The target is a HigB family toxin from a type II toxin-antitoxin system of Cyanobacteriota. Its binding site is a patch of strands carrying aliphatic and aromatic side chains, with a basic helix on one side and acidic residues on another.

Target sequence: MHIISRKKLREFCQNYADSCDALKNWYKAANKATWDNLTQVQEVYPQAEAVGNFTVFNIKGNKYRLIVDLVYSDQIIYLKYILTHAEYDKDKWKNDPYF

The starting binder is a helical miniprotein of 94 residues: DNPADKKETKELLQRFGKIIFRSFKKAKGPGAPKDLYRFVIRFLRRMLTVSLEEAAVFMEVLLEIAKSDKAFAKVMKKVHKEFKKLYAKAKAKQ

A model of the two together, with the target as the first chain:
């Protein structure tokens, strides 16, 4: 699938060095994939979940959350937020107009 | 490794632009230009919420593809006018 924007992964990795390998592995898997539904996503990422219009992935165990707008019909993933667990629990990301 | 990633991103966006172009050429009926406009604008709006740079690169890719087809170019001209407005609004919010 096409992933927009790779820059967000780098910026987060620069600030949270222990996320770098997990984010790189996620990028490789998602870039190669042709997921058509959440069930197919969960075959690779069993803990992935749909929350509103977004799909949420666990990165580096429970430490980080990757929140994407995954549009199956377009085969595009929009990288919306990469958050610490604490930031994720504040739910501010749910204020996104595309939520 | 920014230069390598920029190249890879542009190549992905070029492939996506070509898919959109081929889909437009296969489309039937008088509504196809309007459907193309709506789809591309929806996609660019979403890209702008994530990356101004990649949205701008994609607009350039679409304009390059448009050089080879008058009907596609006519729609991309309208898309480009709207994109300039959307880009300015998105940049002002940063």
């Amino acid at each position: 699938m096409h992933i927009i924007s790779r820059k967000k992964l780098r910026e987060f990795c620069q600030n949270y060095a222990d996320s770098c390998d997990a984010l790189k592995n996620w990028y490789k898997a998602a870039n190669k994939a042709t997921w058509d539904n959440l069930t197919q996503v969960q075959e690779v990422y069993p803990q992935a979940e749909a929350v509103g219009n977004f799909t949420v992935f666990n990165i580096k165990g429970n430490k980080y959350r990757l929140i994407v707008d995954l549009v199956y019909s377009d085969q595009i993933i929009y990288l919306k937020y990469i958050l610490t667990h604490a930031e994720y629990d504040k739910d501010k990301w749910k204020n996104d107009p595309y939520f | 490794d920014n230069p390598a990633d920029k190249k890879e991103t542009k190549e992905l966006l070029q492939r996506f632009g070509k898919i959109i172009f081929r889909s437009f050429k296969k489309a039937k009926g008088p509504g196809a230009p309007k459907d193309l406009y709506r789809f591309v604008i929806r996609f660019l709006r979403r890209m702008l919420t994530v990356s101004l740079e990649e949205a701008a690169v994609f607009m350039e890719v679409l304009l390059e593809i448009a050089k080879s087809d008058k009907a596609f170019a006519k729609v991309m001209k309208k898309v480009h006018k709207e994109f300039k407005k959307l880009y300015a609004k998105a940049k002002a919010k940063q």

All structures and all gains or losses in binding described here are computed, and none has been checked by experiment.

In the starting model, the binder's first helix pairs D5 and E8 with target R10 and R6, respectively, and rests F16 against target H2 and I76. Its second helix lays F39, F43 and M47 across target D74, I76, Y78 and I4, while R42 and R46 form salt bridges to target D74 and D69. Binder T49 hydrogen-bonds to target K80, and E54, on the third helix, to target S5. Each mutant is built on, and compared with, the best design so far, called the incumbent.

F43I+V50W, in the second helix, is expected to hurt binding greatly. Before mutation, F43 covers target I76 and Y78, and V50 only grazes a group of target residues including I4, S5 and K8. The mutant cannot be placed reliably on the target. Tryptophan may be too large for the space around V50, but the pair does not separate the two effects. The starting design remains the incumbent.

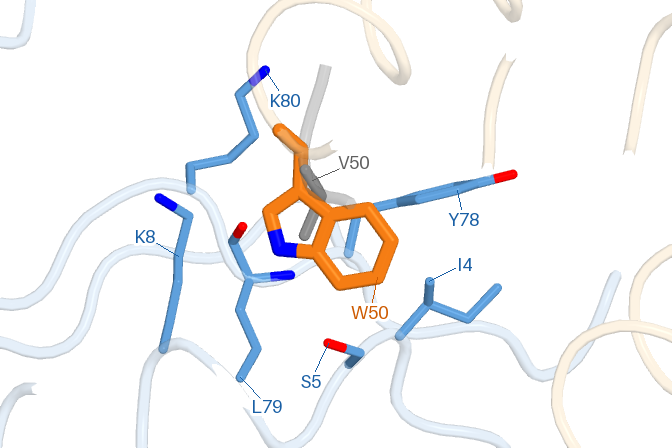
V50W beside target I4, S5, K8, Y78, L79 and K80, with the old side chain gray, the new one orange and target residues blue. Each close-up shows one of several predicted models, with close polar atoms joined by dashes; some don't hold up in repeat predictions, and the text doesn't count them.

D5Q+R46K is predicted to be strongly beneficial. In the first helix, glutamine gives up the salt bridge to target R10 but still lies against it. In the second, lysine keeps the bridge to target D69 and the contacts with Y78 and Y98, and now packs against D69 too. Binder D1 also gains contact with target K7. The slimmer cation may fit better beside the tyrosines, although neither mutation is tested alone. Both are carried forward.

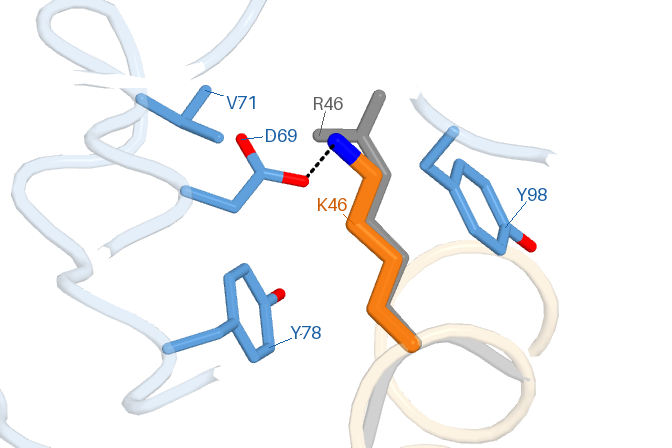
R46K among target D69, V71, Y78 and Y98.

F43Y+V50T is a much poorer predicted binder. In the incumbent, F43 touches target I4, I76 and Y78, and V50 now sits against target I4, S5 and K8. No dependable complex emerges for the mutant. Each mutation brings a hydroxyl to a nonpolar side chain, and burying such groups without partners could explain the loss.

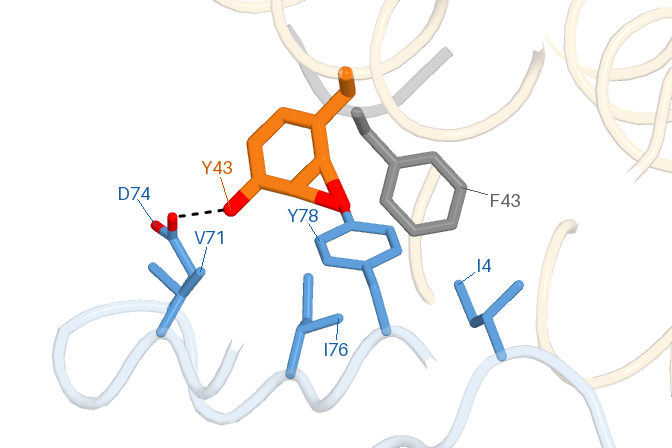
F43Y with target I4, V71, D74, I76 and Y78.

F16Y+F43W is computed to be highly unfavorable. The two phenylalanines converge on target I76 from the first and second helices, with F16 also reaching target H2. The mutant's binding mode is uncertain, so it is only an inference that larger, more polar rings crowd this patch.

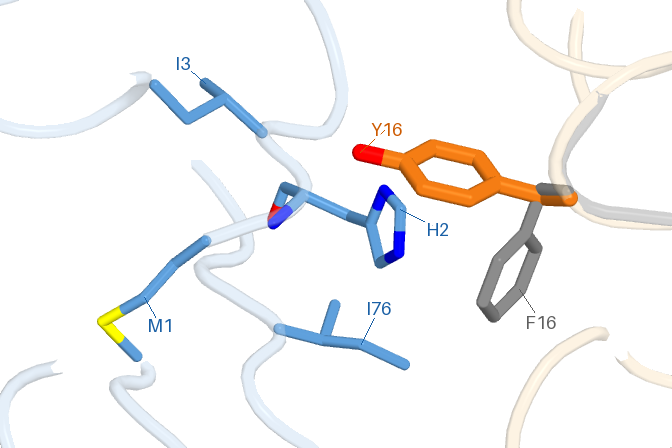
F16Y, overlaid on the incumbent's pose, near target M1, H2, I3 and I76.

F16L+K46Y is expected to be a far weaker binder. Leucine loses target I76 and scarcely reaches H2. Tyrosine retains the neighbors of K46 and adds target K80, but offers D69 a hydrogen bond in place of a salt bridge. Binder T49 also loses its bond to target K80, and V50 its contact with target S5. The missing charge and disturbed neighbors are plausible costs, though the leucine's share is unknown.

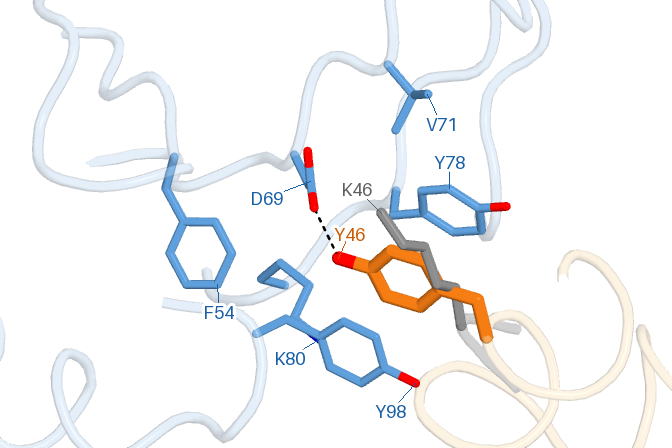
K46Y among target F54, D69, V71, Y78, K80 and Y98.

K46W+M47L, at adjacent positions in the second helix, is predicted to be severely deleterious. It removes the cation facing target D69 and puts a branched side chain where flexible methionine meets target I4. Either could matter, but the modelled complex is too uncertain to reveal new contacts.

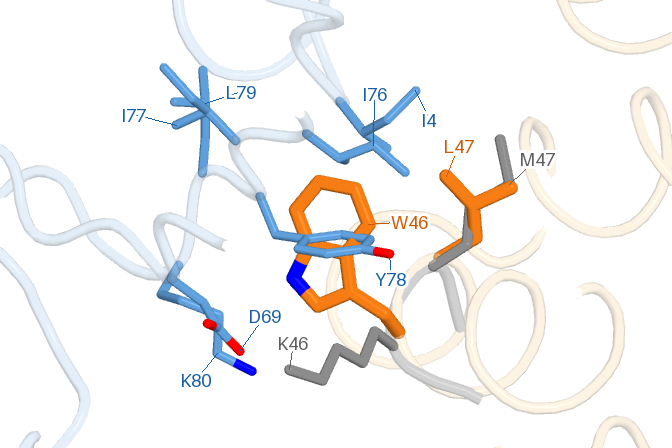
K46W+M47L, overlaid on the incumbent's pose, with target residues including I4, D69, Y78 and K80.

M47I+E54Q is expected to hurt substantially. The original residues supply packing against target I4 and a hydrogen bond to target S5, and the mutant has no trustworthy placement. Isoleucine branches close to the backbone and may lack methionine's reach, while glutamine removes a negative charge near the target's basic helix.

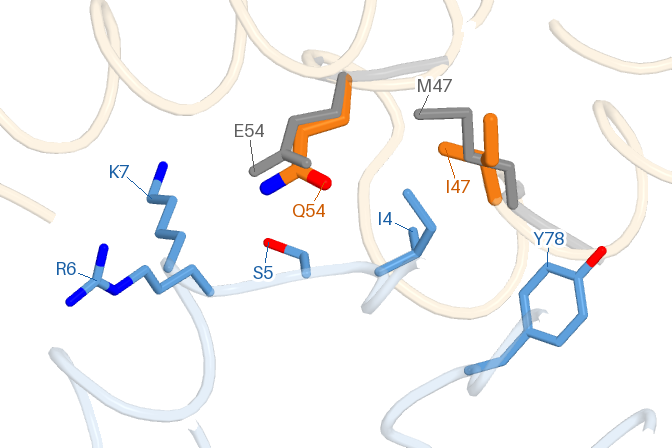
M47I+E54Q, superimposed on the incumbent's pose, near target I4, S5, R6, K7 and Y78.

M47S+E54L is computed to be very unfavorable. Again, no bound arrangement is well defined. Serine offers little nonpolar surface to target I4, and leucine's side chain cannot hydrogen-bond to target S5, so both positions probably lose chemistry suited to their partners.

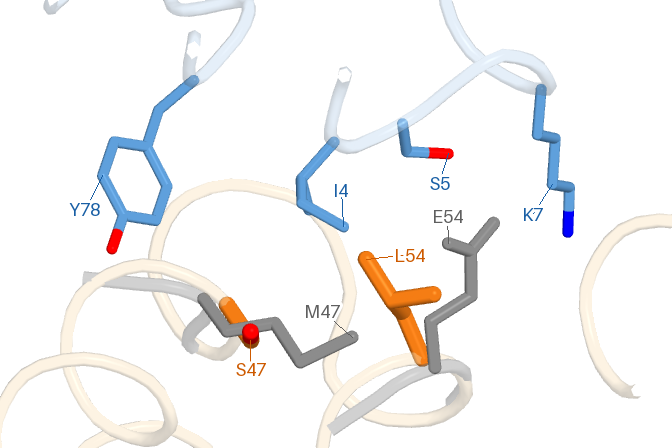
M47S+E54L, superimposed on the incumbent's pose, beside target I4, S5, K7 and Y78.

Q5M+E54D is a far poorer predicted binder. Methionine keeps the contact with target R10 and adds R6, and aspartate still bonds to target S5. Elsewhere, binder K46 and V50 lose their packing against target D69 and S5, respectively. A shorter acid might shift the binder as it preserves its bond, but these modest changes do not fully explain so large a loss.

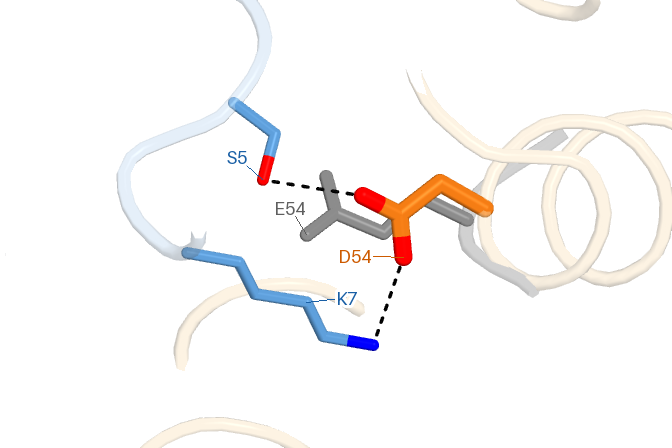
E54D next to target S5 and K7.

E8Q+F39E is predicted to be strongly deleterious. In the incumbent, E8 bridges to target R6 and R10, and F39 lies on target D74 and I76. Neither replacement holds a lasting contact. The interface also rearranges: binder L12, F43 and E54 gain contacts, while D1, Q5 and F16 lose target K7, R10 and H2, respectively. Electrostatics offers a likely reason, since an acid is removed beside arginines and another is added near an aspartate.

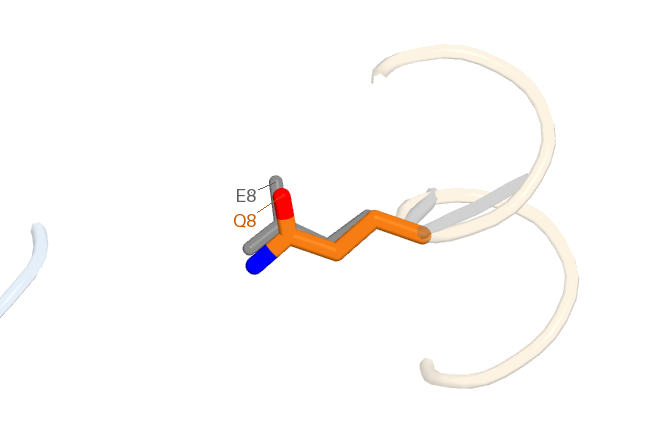
E8Q, with the incumbent laid onto the mutant's pose and no target residue close enough to draw.

F39R+F43I, in the second helix, is expected to help. Arginine trades the ring's packing for a salt bridge to target D74. Isoleucine keeps target I76 and touches D74, giving up I4 and Y78. Binder E54 gains packing against target S5, while E53 loses a salt bridge to target K7. A cation at position 39 plausibly suits this acidic edge, consistent with the result for E8Q+F39E. That I43 is accepted here also casts suspicion on V50W in the earlier pair, although the background differs. This mutant becomes the incumbent.

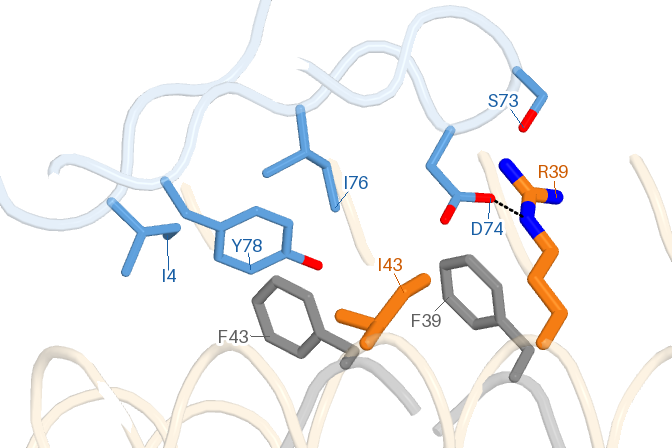
F39R+F43I with target I4, S73, D74, I76 and Y78.

I43H+M47V is expected to be a much weaker binder. Histidine hydrogen-bonds to target D74 and Y78 but leaves I76, and valine touches target Y78 instead of I4. Binder L12 picks up target I4 and V50 picks up Y78, while F16 loses target H2 and V50 loses S5. New polar bonds apparently do not repay the disrupted packing over the target's isoleucines.

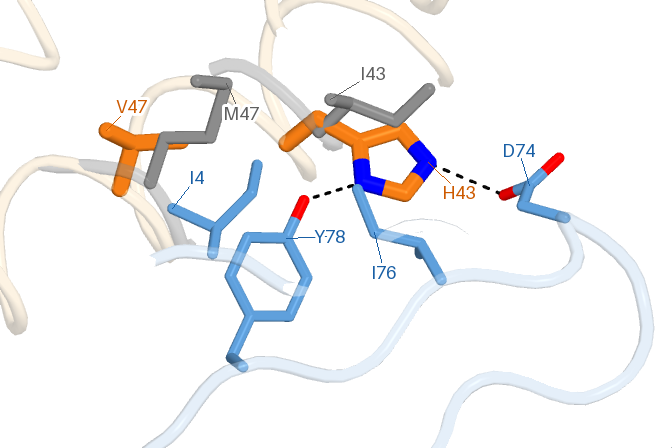
I43H+M47V against target I4, D74, I76 and Y78.

L12S+K46V is computed to be unfavorable. In the first helix, serine turns a marginal contact with target H2 into a hydrogen bond. Valine still meets target Y78 and Y98 but cannot pair with D69, and binder I43 slips off target I76. As with K46Y, the result suggests that touching the tyrosines is no substitute for the charge.

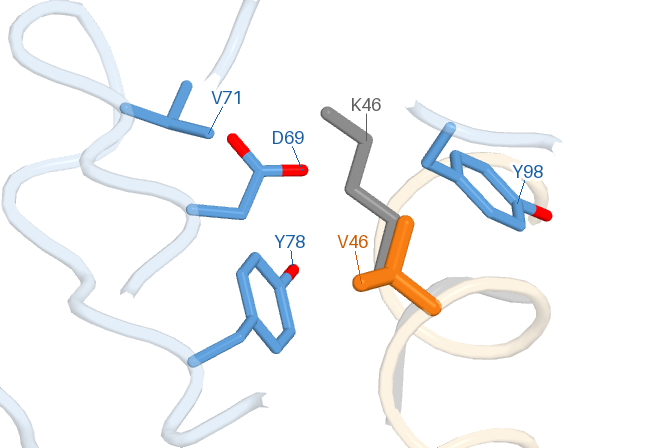
K46V among target D69, V71, Y78 and Y98.

L12M+F16L, in the first helix, is a better predicted binder. Whereas L12 only brushes target H2 and Y27, methionine settles against H2 and I4. L16 preserves both of phenylalanine's partners, target H2 and I76, which it did not do alongside K46Y. Methionine's reach is a likely source of the gain, with the fit of leucine depending on its surroundings, though the effects are not separated. Both mutations join the incumbent.

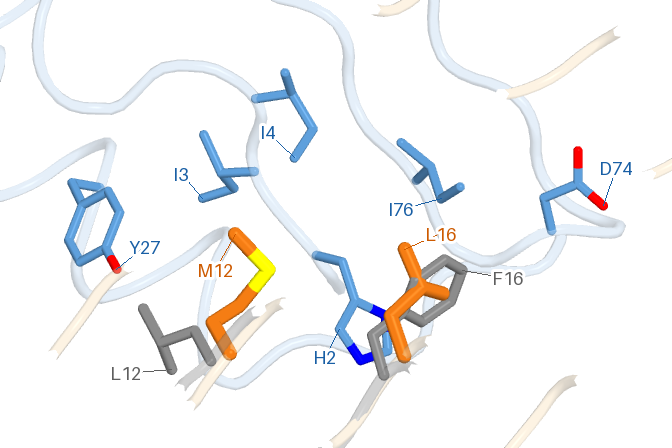
L12M+F16L near target H2, I3, I4, Y27, D74 and I76.

S23A+P33F is predicted to be roughly neutral. These positions, in the first and second helices, make no persistent contact with the target before or after mutation, which probably explains the indifference. The incumbent is retained.

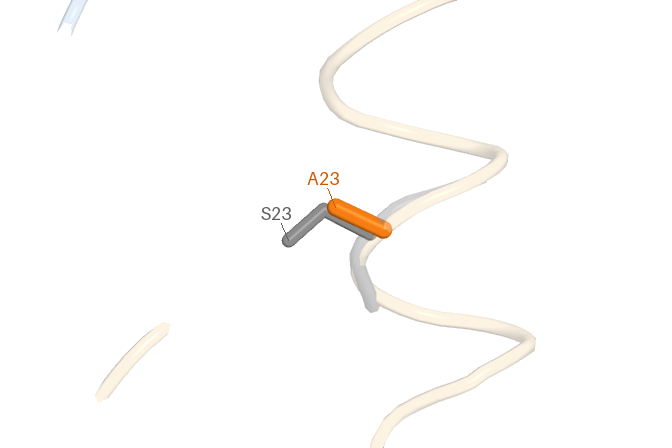
S23A, with no target residue near enough to be shown.

D1E+E53I is expected to leave binding about unchanged. At the binder's N-terminus, glutamate reproduces aspartate's contact with target K7 and its salt bridge to R10. In the third helix, isoleucine gives up only a glancing contact with target K7. Neither mutation is kept.

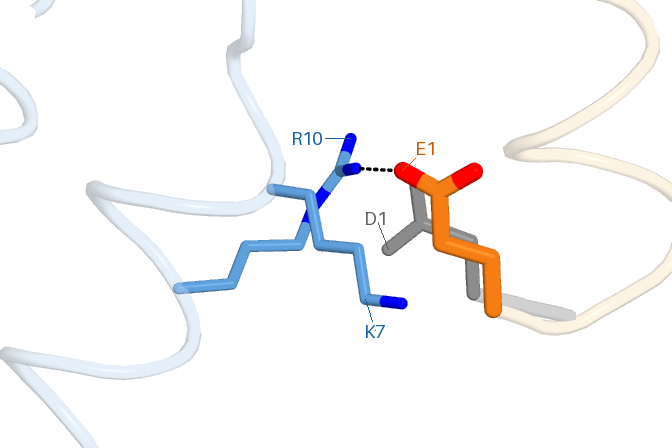
D1E beside target K7 and R10.

The best design of the series carries D5Q+L12M+F16L+F39R+F43I+R46K. It has a confidently modelled interface and is a far better predicted binder than the start.

Its sequence is: DNPAQKKETKEMLQRLGKIIFRSFKKAKGPGAPKDLYRRVIRILRKMLTVSLEEAAVFMEVLLEIAKSDKAFAKVMKKVHKEFKKLYAKAKAKQ

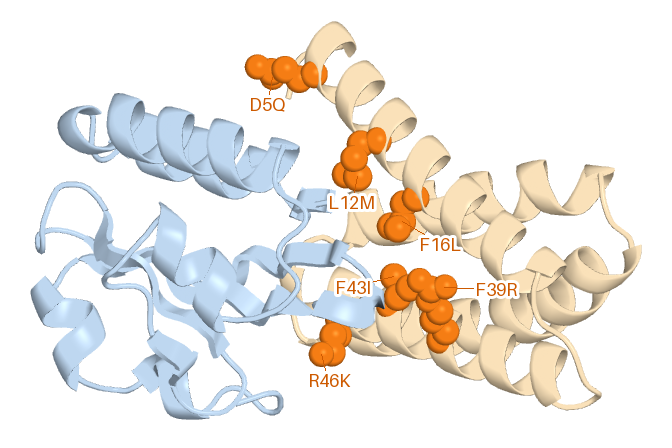
The whole final complex, with the target pale blue, the binder pale orange and side chains that differ from the start as orange spheres.

The predictions favor a nonpolar center flanked by complementary charges. At the center, flexible or medium-sized hydrophobic side chains, binder M12, L16, I43, M47 and V50, cover target H2, I4 and I76. On the acidic side, binder R39 and R42 pair with target D74, and K46 pairs with target D69 while lying against Y78 and Y98. On the basic side, binder E8 engages target R6 and R10, supported by either acid at position 1, and neutral Q5 suffices beside them. Binder T49 and E54 add hydrogen bonds to target K80 and S5.

Because the mutations come in pairs, the cautions about single binder positions are inferences. The predictions disfavor designs that remove the charge at 8 or 46, put an acid at 39, place polar or larger rings at 16 or 43, make 50 bulky or polar, shorten or branch M47, or shorten or neutralize E54. An added hydrogen bond is not expected to make up for a lost salt bridge or disrupted central packing.